# Mutating a minibinder against a Pop8-like protein

The starting design was an 87-residue helical minibinder set against a ribonucleases P/MRP subunit Pop8-like domain-containing protein from Ceratobasidiaceae. No experiment stands behind these structures or binding outcomes; all are predictions.

Target sequence: MSKAKSRTLESPYHYIFLEVSPPTEHLSLRYAIQKALQQTFGITRAGIAVDILSEEGDSVVIRVVSEDAKYVVSALPTWSNPTMRVLKETPFLPSGDIIDE

Starting binder: QLFPAGLDFSPEEYKAFDKLRRKVLKEIRSQPEYLSISDEELKRRVERAVRKEGRKRGFSEEQIEFLAKEFGSSEVAHRQYKLELQQ

Co-folded model of the target and the binder:
């Protein structure tokens, strides 16, 4: 933000930090995410746009539109190959650390 | 429609696509101007590299076009995230 405002602004995105086991490559991970959404919420939610921003070993960062984050957080833990564990969900851009102190 | 009909690939195809992705992105990310080119130019370079490598590896034109669009868009998002981490 270029300056502080008196009104609260809604972030357009949420960042979701995942632990993915076993480590899963970009396209296989996208498939798993979309299948988990479809399994949980049907075809409509399978079309939720998900950006895979970073993959480092088991650690994955994804970005979704803020209004979709609740569906993603609910659906991903239901999938089992790979397992996708939600470590953190935040509207705020990380400052180079995935675990806030 | 981020998951179109007919986008079910075999495990062997996923492995081959991932190998292509790793090679292309290693080349793109090693360029000295990686962080300074526009989002549109980055996307174009990724898409071109995917098409060149995909044809070399014998992927179908349908596969190549899907991969080019997917990896082009994802690399722009990755770079934006990396830049934002650095502030």
């Amino acid at each position: 933000m270029s300056k502080a405002k008196s009104r609260t602004l809604e972030s357009p995105y949420h960042y979701i930090f995942l632990e993915v086991s076993p480590p899963t490559e970009h396209l296989s991970l996208r498939y798993a995410i979309q299948k988990a959404l479809q399994q949980t919420f049907g075809i409509t939610r399978a079309g939720i746009a998900v950006d895979i921003l970073s993959e480092e070993g088991d650690s994955v960062v994804i970005r979704v539109v803020s209004e979709d984050a609740k569906y993603v957080v609910s659906a991903l833990p239901t999938w089992s190959n790979p397992t996708m564990r939600v470590l953190k969900e935040t509207p705020f851009l990380p400052s180079g650390d995935i675990i806030d102190e | 429609q981020l998951f179109p009909a007919g986008l079910d690939f075999s495990p062997e195809e996923y492995k081959a696509f991932d190998k292509l992705r790793r090679k292309v992105l290693k080349e793109i990310r090693s360029q000295p101007e990686y962080l300074s080119i526009s989002d549109e130019e980055l996307k174009r370079r990724v898409e071109r590299a995917v098409r060149k490598e995909g044809r070399k590896r014998g992927f179908s034109e349908e596969q190549i076009e899907f991969l080019a669009k997917e990896f082009g868009s994802s690399e722009v998002a990755h770079r934006q995230y990396k830049l934002e981490l650095q502030q």

The binder lay across a target helix and the neighbouring strands. Its N-terminal loop met the helix, with Leu2 and Phe3 against target Gln34 and Phe3 also against Tyr31. Binder Tyr14, Phe17 and Phe71 gathered around target Leu27. Binder Asp18 and Arg22 flanked target Glu25, while binder Arg21 rested on His26 and Glu70 engaged His26 and Arg30.

Farther along the third helix, binder His78 hydrogen-bonded to the backbone of target Leu53, and Tyr81 covered Leu53, Ser54 and Val61. Binder Glu84 and Leu85 reached target Leu93 and Pro94, respectively.

Each step mutated the best design so far, called the parent sequence, and was compared with it.

## Step 1: D8G and L85A

When D8G and L85A were applied, predicted binding stayed about flat. Binder position 8, in a loop, made no steady target contact as either Asp or Gly. Near the end of the third helix, Ala85 gave up leucine's packing on target Pro94 but formed a backbone-to-backbone hydrogen bond with Gly96. That exchange may have been roughly even. The parent sequence was retained.

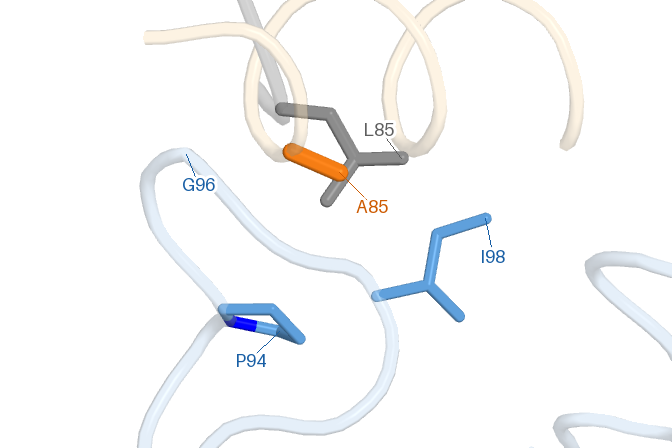
L85A beside target Pro94, Gly96 and Ile98, with the old side chain gray, the new one orange and target residues blue. Only one of the repeated predictions is pictured each time, with dashes for its possible hydrogen bonds; the text goes by what most predictions agree on, which may be fewer bonds.

## Step 2: D18N and Y81I

Our model estimated that D18N with Y81I sharply diminished binding. The variant had no reliable pose, so its contacts could not be read. In the first helix, Asn18 removed a negative charge that had sat near target Glu25, which in principle eases repulsion. Ile81 replaced a broad ring with a short, branched side chain, plausibly too small to cover target Leu53, Ser54 and Val61. Neither mutation was kept.

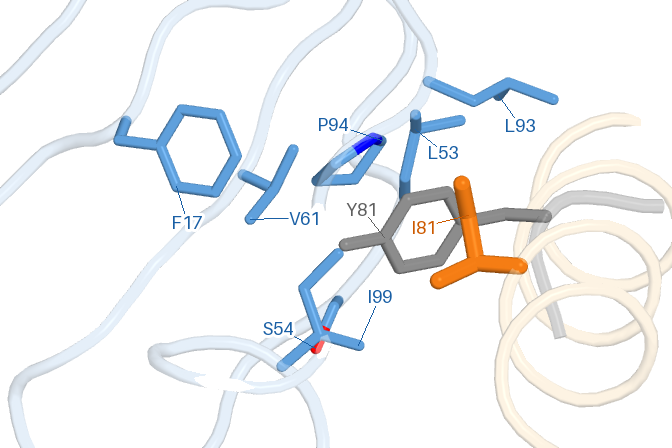
Y81I with target Leu53, Ser54, Val61 and nearby residues.

## Step 3: L2N and H78W

With L2N and H78W installed, the design was predicted to be an inferior binder. Asn2 lost leucine's packing and backbone hydrogen bond to target Gln34. Trp78 packed on target Leu53 but lacked histidine's hydrogen bond to that backbone. Binder Gln80 gained a hydrogen bond to target Arg63, while binder Arg22 lost its salt bridge. Weaker anchoring at either end could explain the decline, and the pair was dropped.

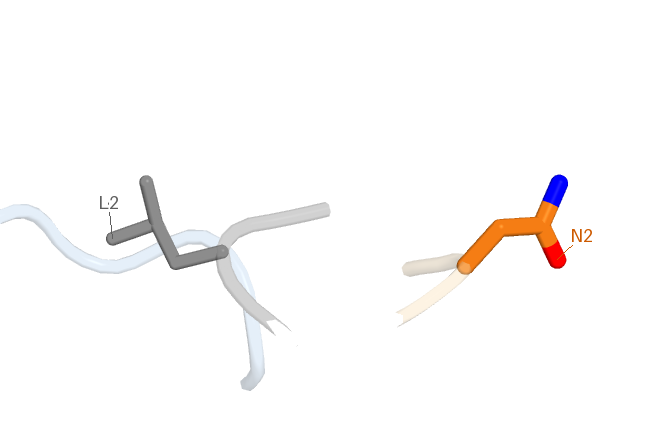
L2N, with the old binder laid onto the new pose and no target residue close enough to draw.

## Step 4: R22H and L67Y

Applying R22H and L67Y sent predicted binding down. Histidine is shorter than arginine and usually neutral, and His22 lost the salt bridge to target Glu25. In the third helix, Tyr67 packed on target Leu27, which leucine had only grazed. Binder Asp18 gained a hydrogen bond to the target His26 backbone, but binder Phe3 left Tyr31. The gains apparently fell short of the losses, and the parent sequence stood.

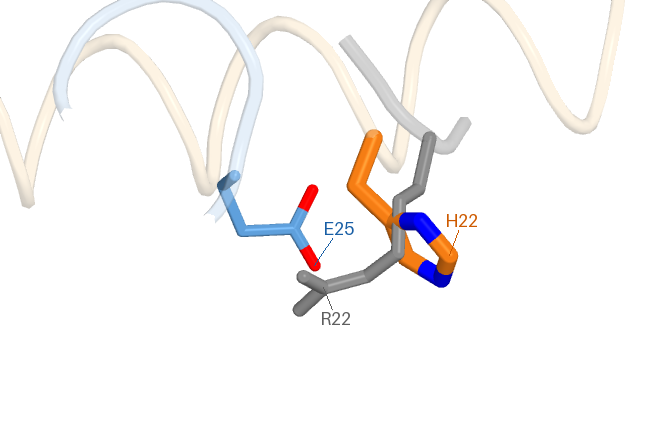
R22H beside target Glu25.

## Step 5: E70Q and F71L

By the model's estimate, E70Q and F71L weakened binding. Neutral Gln70 still packed on target Arg30 and hydrogen-bonded to it, but lost the salt bridge and the bond to His26. The smaller Leu71 no longer held target Leu27.

Elsewhere, binder Phe3, Phe9 and Tyr14 picked up contacts with target Gln34, Leu27 and Ser28, respectively, while binder Arg22 lost its salt bridge. The rearrangement seemingly did not compensate, and both mutations were discarded.

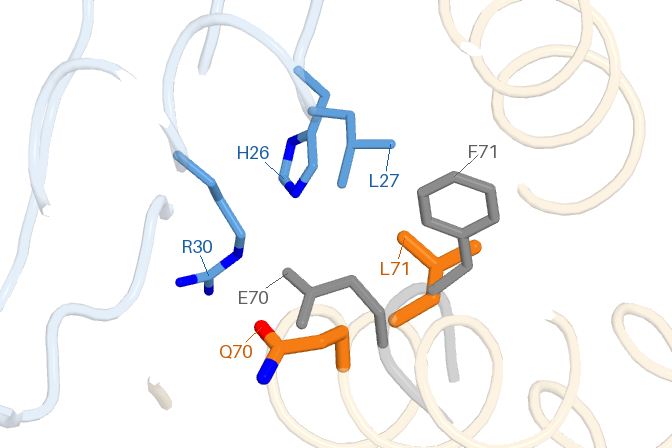
E70Q and F71L with target His26, Leu27 and Arg30.

## Step 6: A77W and Y81F

Carrying A77W and Y81F, the design came out as a poorer binder in the prediction. Trp77 packed on target Leu53 and Arg63, which alanine had scarcely reached. Phe81 kept Ser54 and Val61 but traded Leu53 for Ile98.

Binder Asp18, Arg21 and Leu85 also gained contacts, including a salt bridge from Arg21 to target Glu55, though binder Phe3 lost Tyr31. The bulky tryptophan may have shifted the fit, or the tyrosine hydroxyl may have mattered. The parent sequence remained.

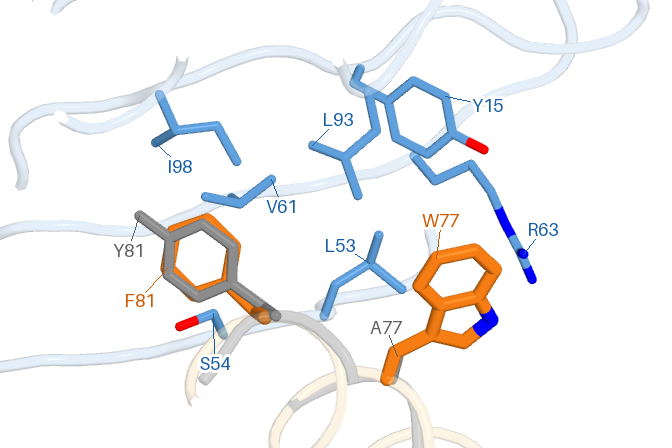
Y81F and A77W near target Leu53, Ser54, Val61 and Arg63, with the old binder laid onto the new pose.

## Step 7: E70D and L85N

Once E70D and L85N were introduced, computed binding fell. The shorter Asp70 preserved glutamate's interactions with target His26 and Arg30. Polar Asn85 only brushed target Pro94 and Gly96, and binder Phe3 slipped off Tyr31. Since Ala85 had given up Pro94 without an overall penalty, that loss alone was an unconvincing explanation. Neither mutation went forward.

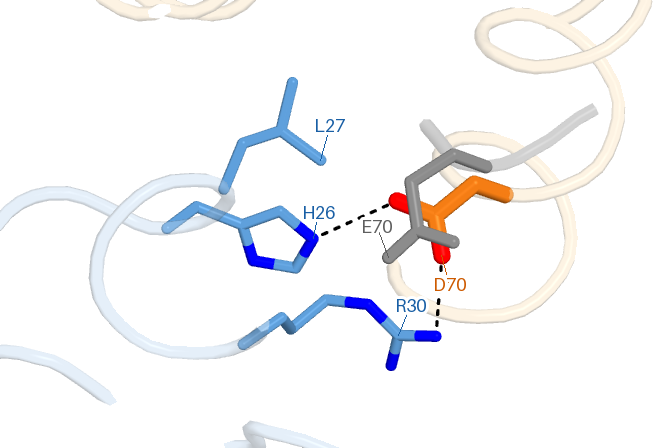
E70D with target His26, Leu27 and Arg30.

## Step 8: R21Q and Y81I

The model estimated that R21Q and Y81I greatly reduced binding. No dependable pose emerged. Gln21 shortened and neutralized the first-helix side chain that had rested on target His26, while Ile81 again removed the ring over the target strands. Two severe declines now shared Y81I, pointing toward position 81, although the mutation was never tried alone. The parent sequence was unchanged.

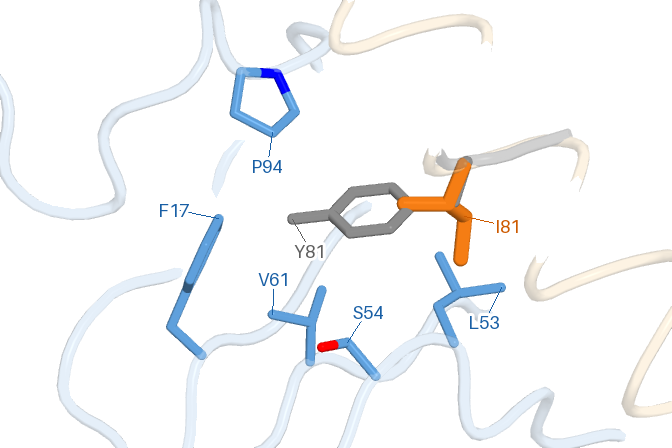
Y81I near target Leu53, Ser54 and Val61, with the variant laid onto the earlier design's pose.

## Step 9: E70L and L85W

With E70L and L85W in place, a weaker binder was predicted. Leu70 packed on target Arg30 but could form neither the salt bridge nor the hydrogen bond to His26. Trp85 lay on target Leu93 instead of Pro94, and binder Glu84 lost its own Leu93 contact.

Binder Leu7, Arg21 and Ser74 gained contacts with target Tyr31, His26 and Arg30, respectively. Even so, a purely nonpolar residue may suit position 70 poorly. The pair was set aside.

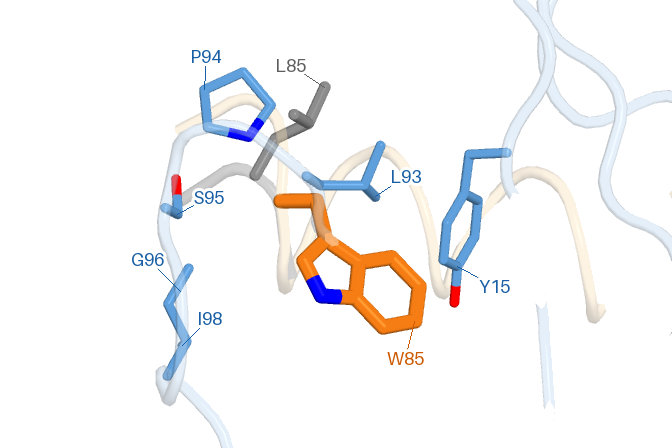
L85W with target Leu93, Pro94 and surrounding residues.

## Step 10: Y81L and E84D

When Y81L and E84D were applied, predicted binding dropped steeply. The model could not place the binder with confidence. Asp84 shortened the side chain that had reached target Leu93, and Leu81 removed the ring from the strand surface. Every aliphatic replacement at position 81 had now coincided with an uncertain pose, whereas phenylalanine had not, suggesting that this site needs an aromatic ring. Both mutations were dropped.

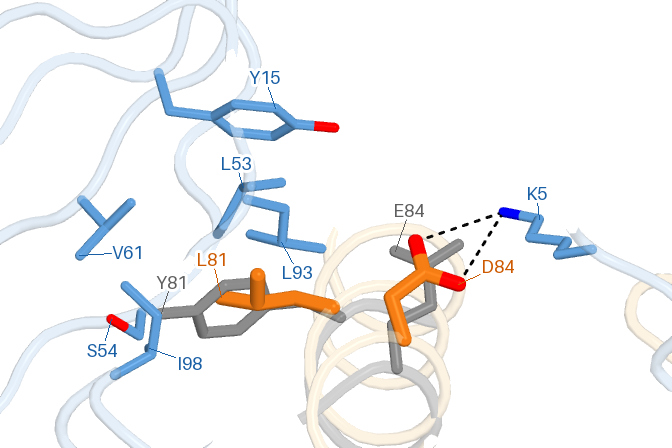
Y81L and E84D with target Leu53, Ser54, Val61 and Leu93.

## Step 11: Y14K and E70Y

Our model estimated that Y14K and E70Y boosted binding. Lys14 surrendered tyrosine's packing on target Leu27 and only skimmed Glu25 and Ser28. Tyr70 lost the salt bridge but kept a hydrogen bond to target His26 and packed across His26, Leu27 and Arg30. Tyrosine offers both a broad face and a polar tip, which plausibly suited this mixed surface.

Binder Phe3 and Arg21 gained hydrogen bonds to target Gln34 and His26, respectively, and binder Ala77 settled on Asp51. Both mutations entered the new parent sequence.

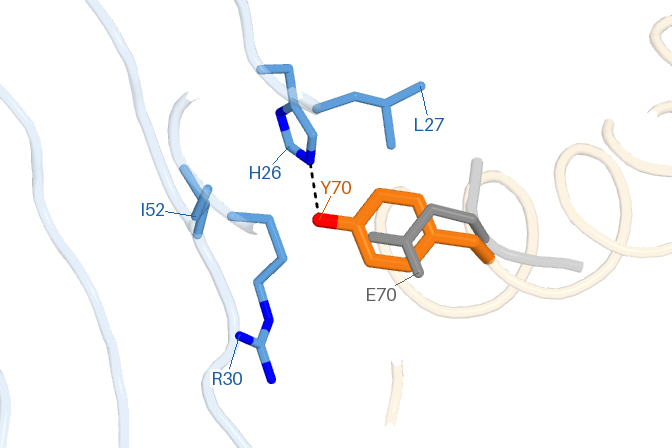
E70Y with target His26, Leu27, Arg30 and Ile52.

## Step 12: D18E and A77T

With D18E and A77T installed, the design was predicted to be a far inferior binder. Yet the longer Glu18 added packing on target Leu27 and hydrogen bonds to the backbone of His26, Leu27 and Ser28, while remaining near the like-charged Glu25. Thr77 packed on target Asp51, as alanine had.

The contacts did not explain so large a decline. Burying a charge or placing a β-branched residue in a helix might have contributed. Neither mutation was kept.

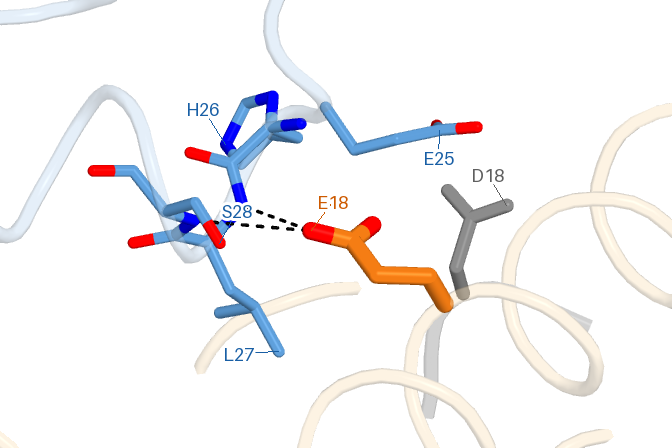
D18E with target Glu25, His26, Leu27 and Ser28.

## Step 13: E84F and L85Y

Introducing E84F and L85Y lowered predicted binding. Phe84 packed on target Leu93, as glutamate already had, while Tyr85 made only glancing contact with Pro94. Farther away, binder Phe3, Tyr70 and Ala77 lost packing on target Gln34, Arg30 and Asp51, respectively. Two large rings at the helix end may have disturbed the binder's seating. The parent sequence was retained.

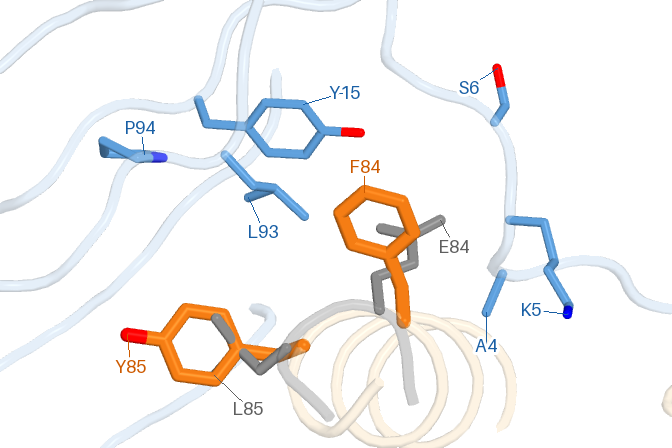
E84F and L85Y with target Tyr15, Leu93, Pro94 and neighbouring residues.

## Step 14: K14F and F71Y

In the model's estimate, K14F and F71Y strengthened binding. Phe14 packed on target Leu27, Ser28 and Tyr31, where lysine had offered little. Tyr71 had only slight contact with Leu27, less than phenylalanine before it, and binder Leu2 gained a backbone hydrogen bond to Gln34. A nonpolar ring at position 14 was the likelier source of the gain, though it was not isolated. Both mutations were carried into the parent sequence.

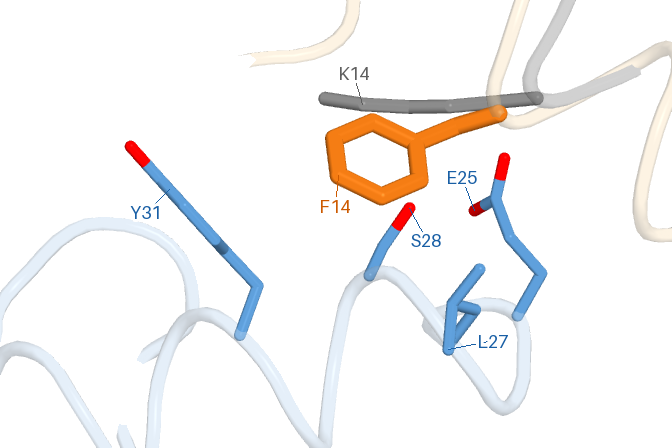
K14F with target Glu25, Leu27, Ser28 and Tyr31.

## Step 15: F3Y and Y70E

Bearing F3Y and Y70E, the design was predicted to be a much weaker binder. Phe3 had packed on target Leu27, Arg30, Tyr31 and Gln34 and made a backbone hydrogen bond to Gln34; Tyr3 merely grazed Arg30 and Gln34. Glu70 restored the Arg30 salt bridge and kept the His26 hydrogen bond, but lost packing on His26 and Leu27.

Binder Leu2 moved from target Arg30 and Gln34 to Ala46 and Gly47, and binder Asp8 lost a hydrogen bond to Tyr31. The added hydroxyl may have unseated the loop. The pair was discarded.

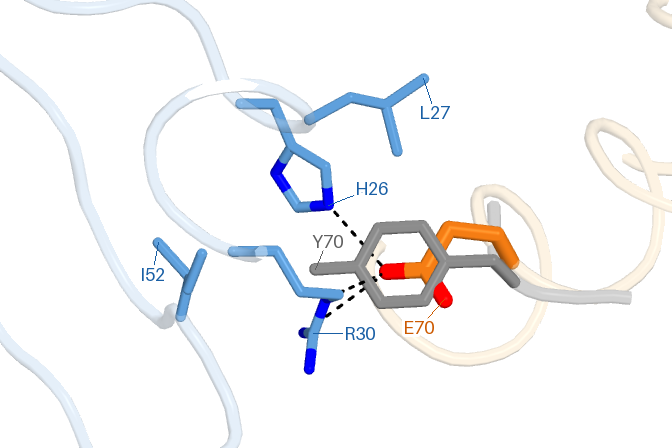
Y70E with target His26, Leu27, Arg30 and Ile52.

## Step 16: Q1N and F14H

When Q1N and F14H were applied, predicted binding went down. At the N-terminus, the shorter Asn1 kept a hydrogen bond to target Gln34 but lost packing on Gln34, Ile43 and Ala46. The smaller, more polar His14 held target Leu27 and Ser28 but not Tyr31, and binder Asp18 sat close to the like-charged Glu25. Reduced packing at both sites probably contributed, and the parent sequence stood.

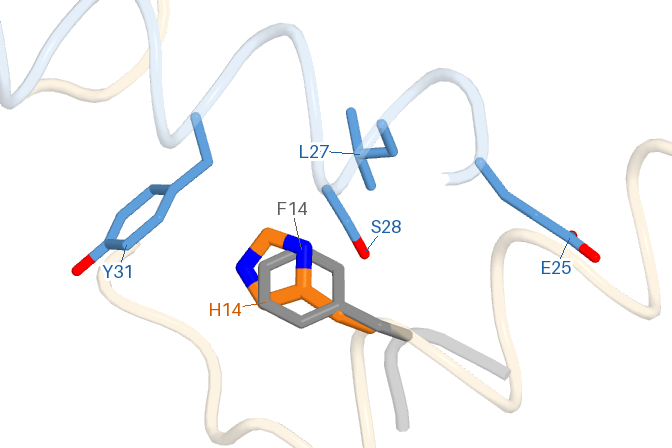
F14H with target Glu25, Leu27, Ser28 and Tyr31.

## The final design and what the target favors

The best design came from step 14 and differed from the start by Y14F, E70Y and F71Y. It was predicted to bind far better than the starting design, with a confidently modelled interface.

Final binder: QLFPAGLDFSPEEFKAFDKLRRKVLKEIRSQPEYLSISDEELKRRVERAVRKEGRKRGFSEEQIEFLAKYYGSSEVAHRQYKLELQQ

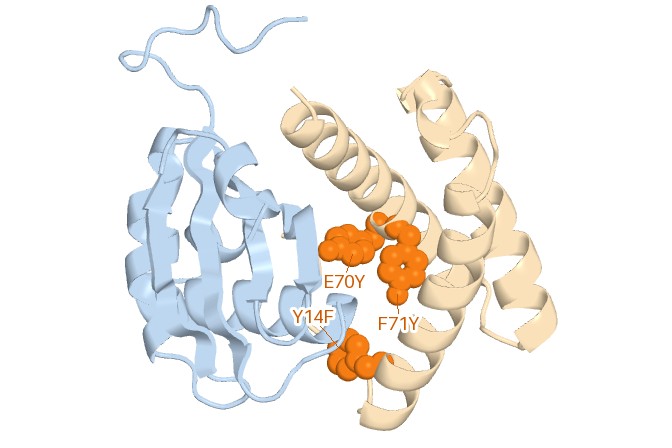
The final complex, with the target pale blue, the binder pale orange and side chains that differ from the start as orange spheres.

Because mutations came in pairs, the preferences at single positions are inferences. Along the target helix, the predictions favored aromatic cover for Leu27 and its neighbours, supplied by binder Phe3, Phe14, Phe66 and Tyr70. Position 70 did best with a ring that could also hydrogen-bond to target His26, while a salt bridge to Arg30 appeared dispensable. Binder Gln1, Leu2 and Phe3 held target Gln34, and Arg21 supported His26.

On the strands, the predictions favored binder Tyr81 over target Leu53 and Val61, His78 bonded to the Leu53 backbone, and a small Ala77 against Asp51. They argued against aliphatic residues at binder position 81, added bulk at 77, 84 or 85, glutamate at 18, and shorter or more polar replacements at positions 1 to 3.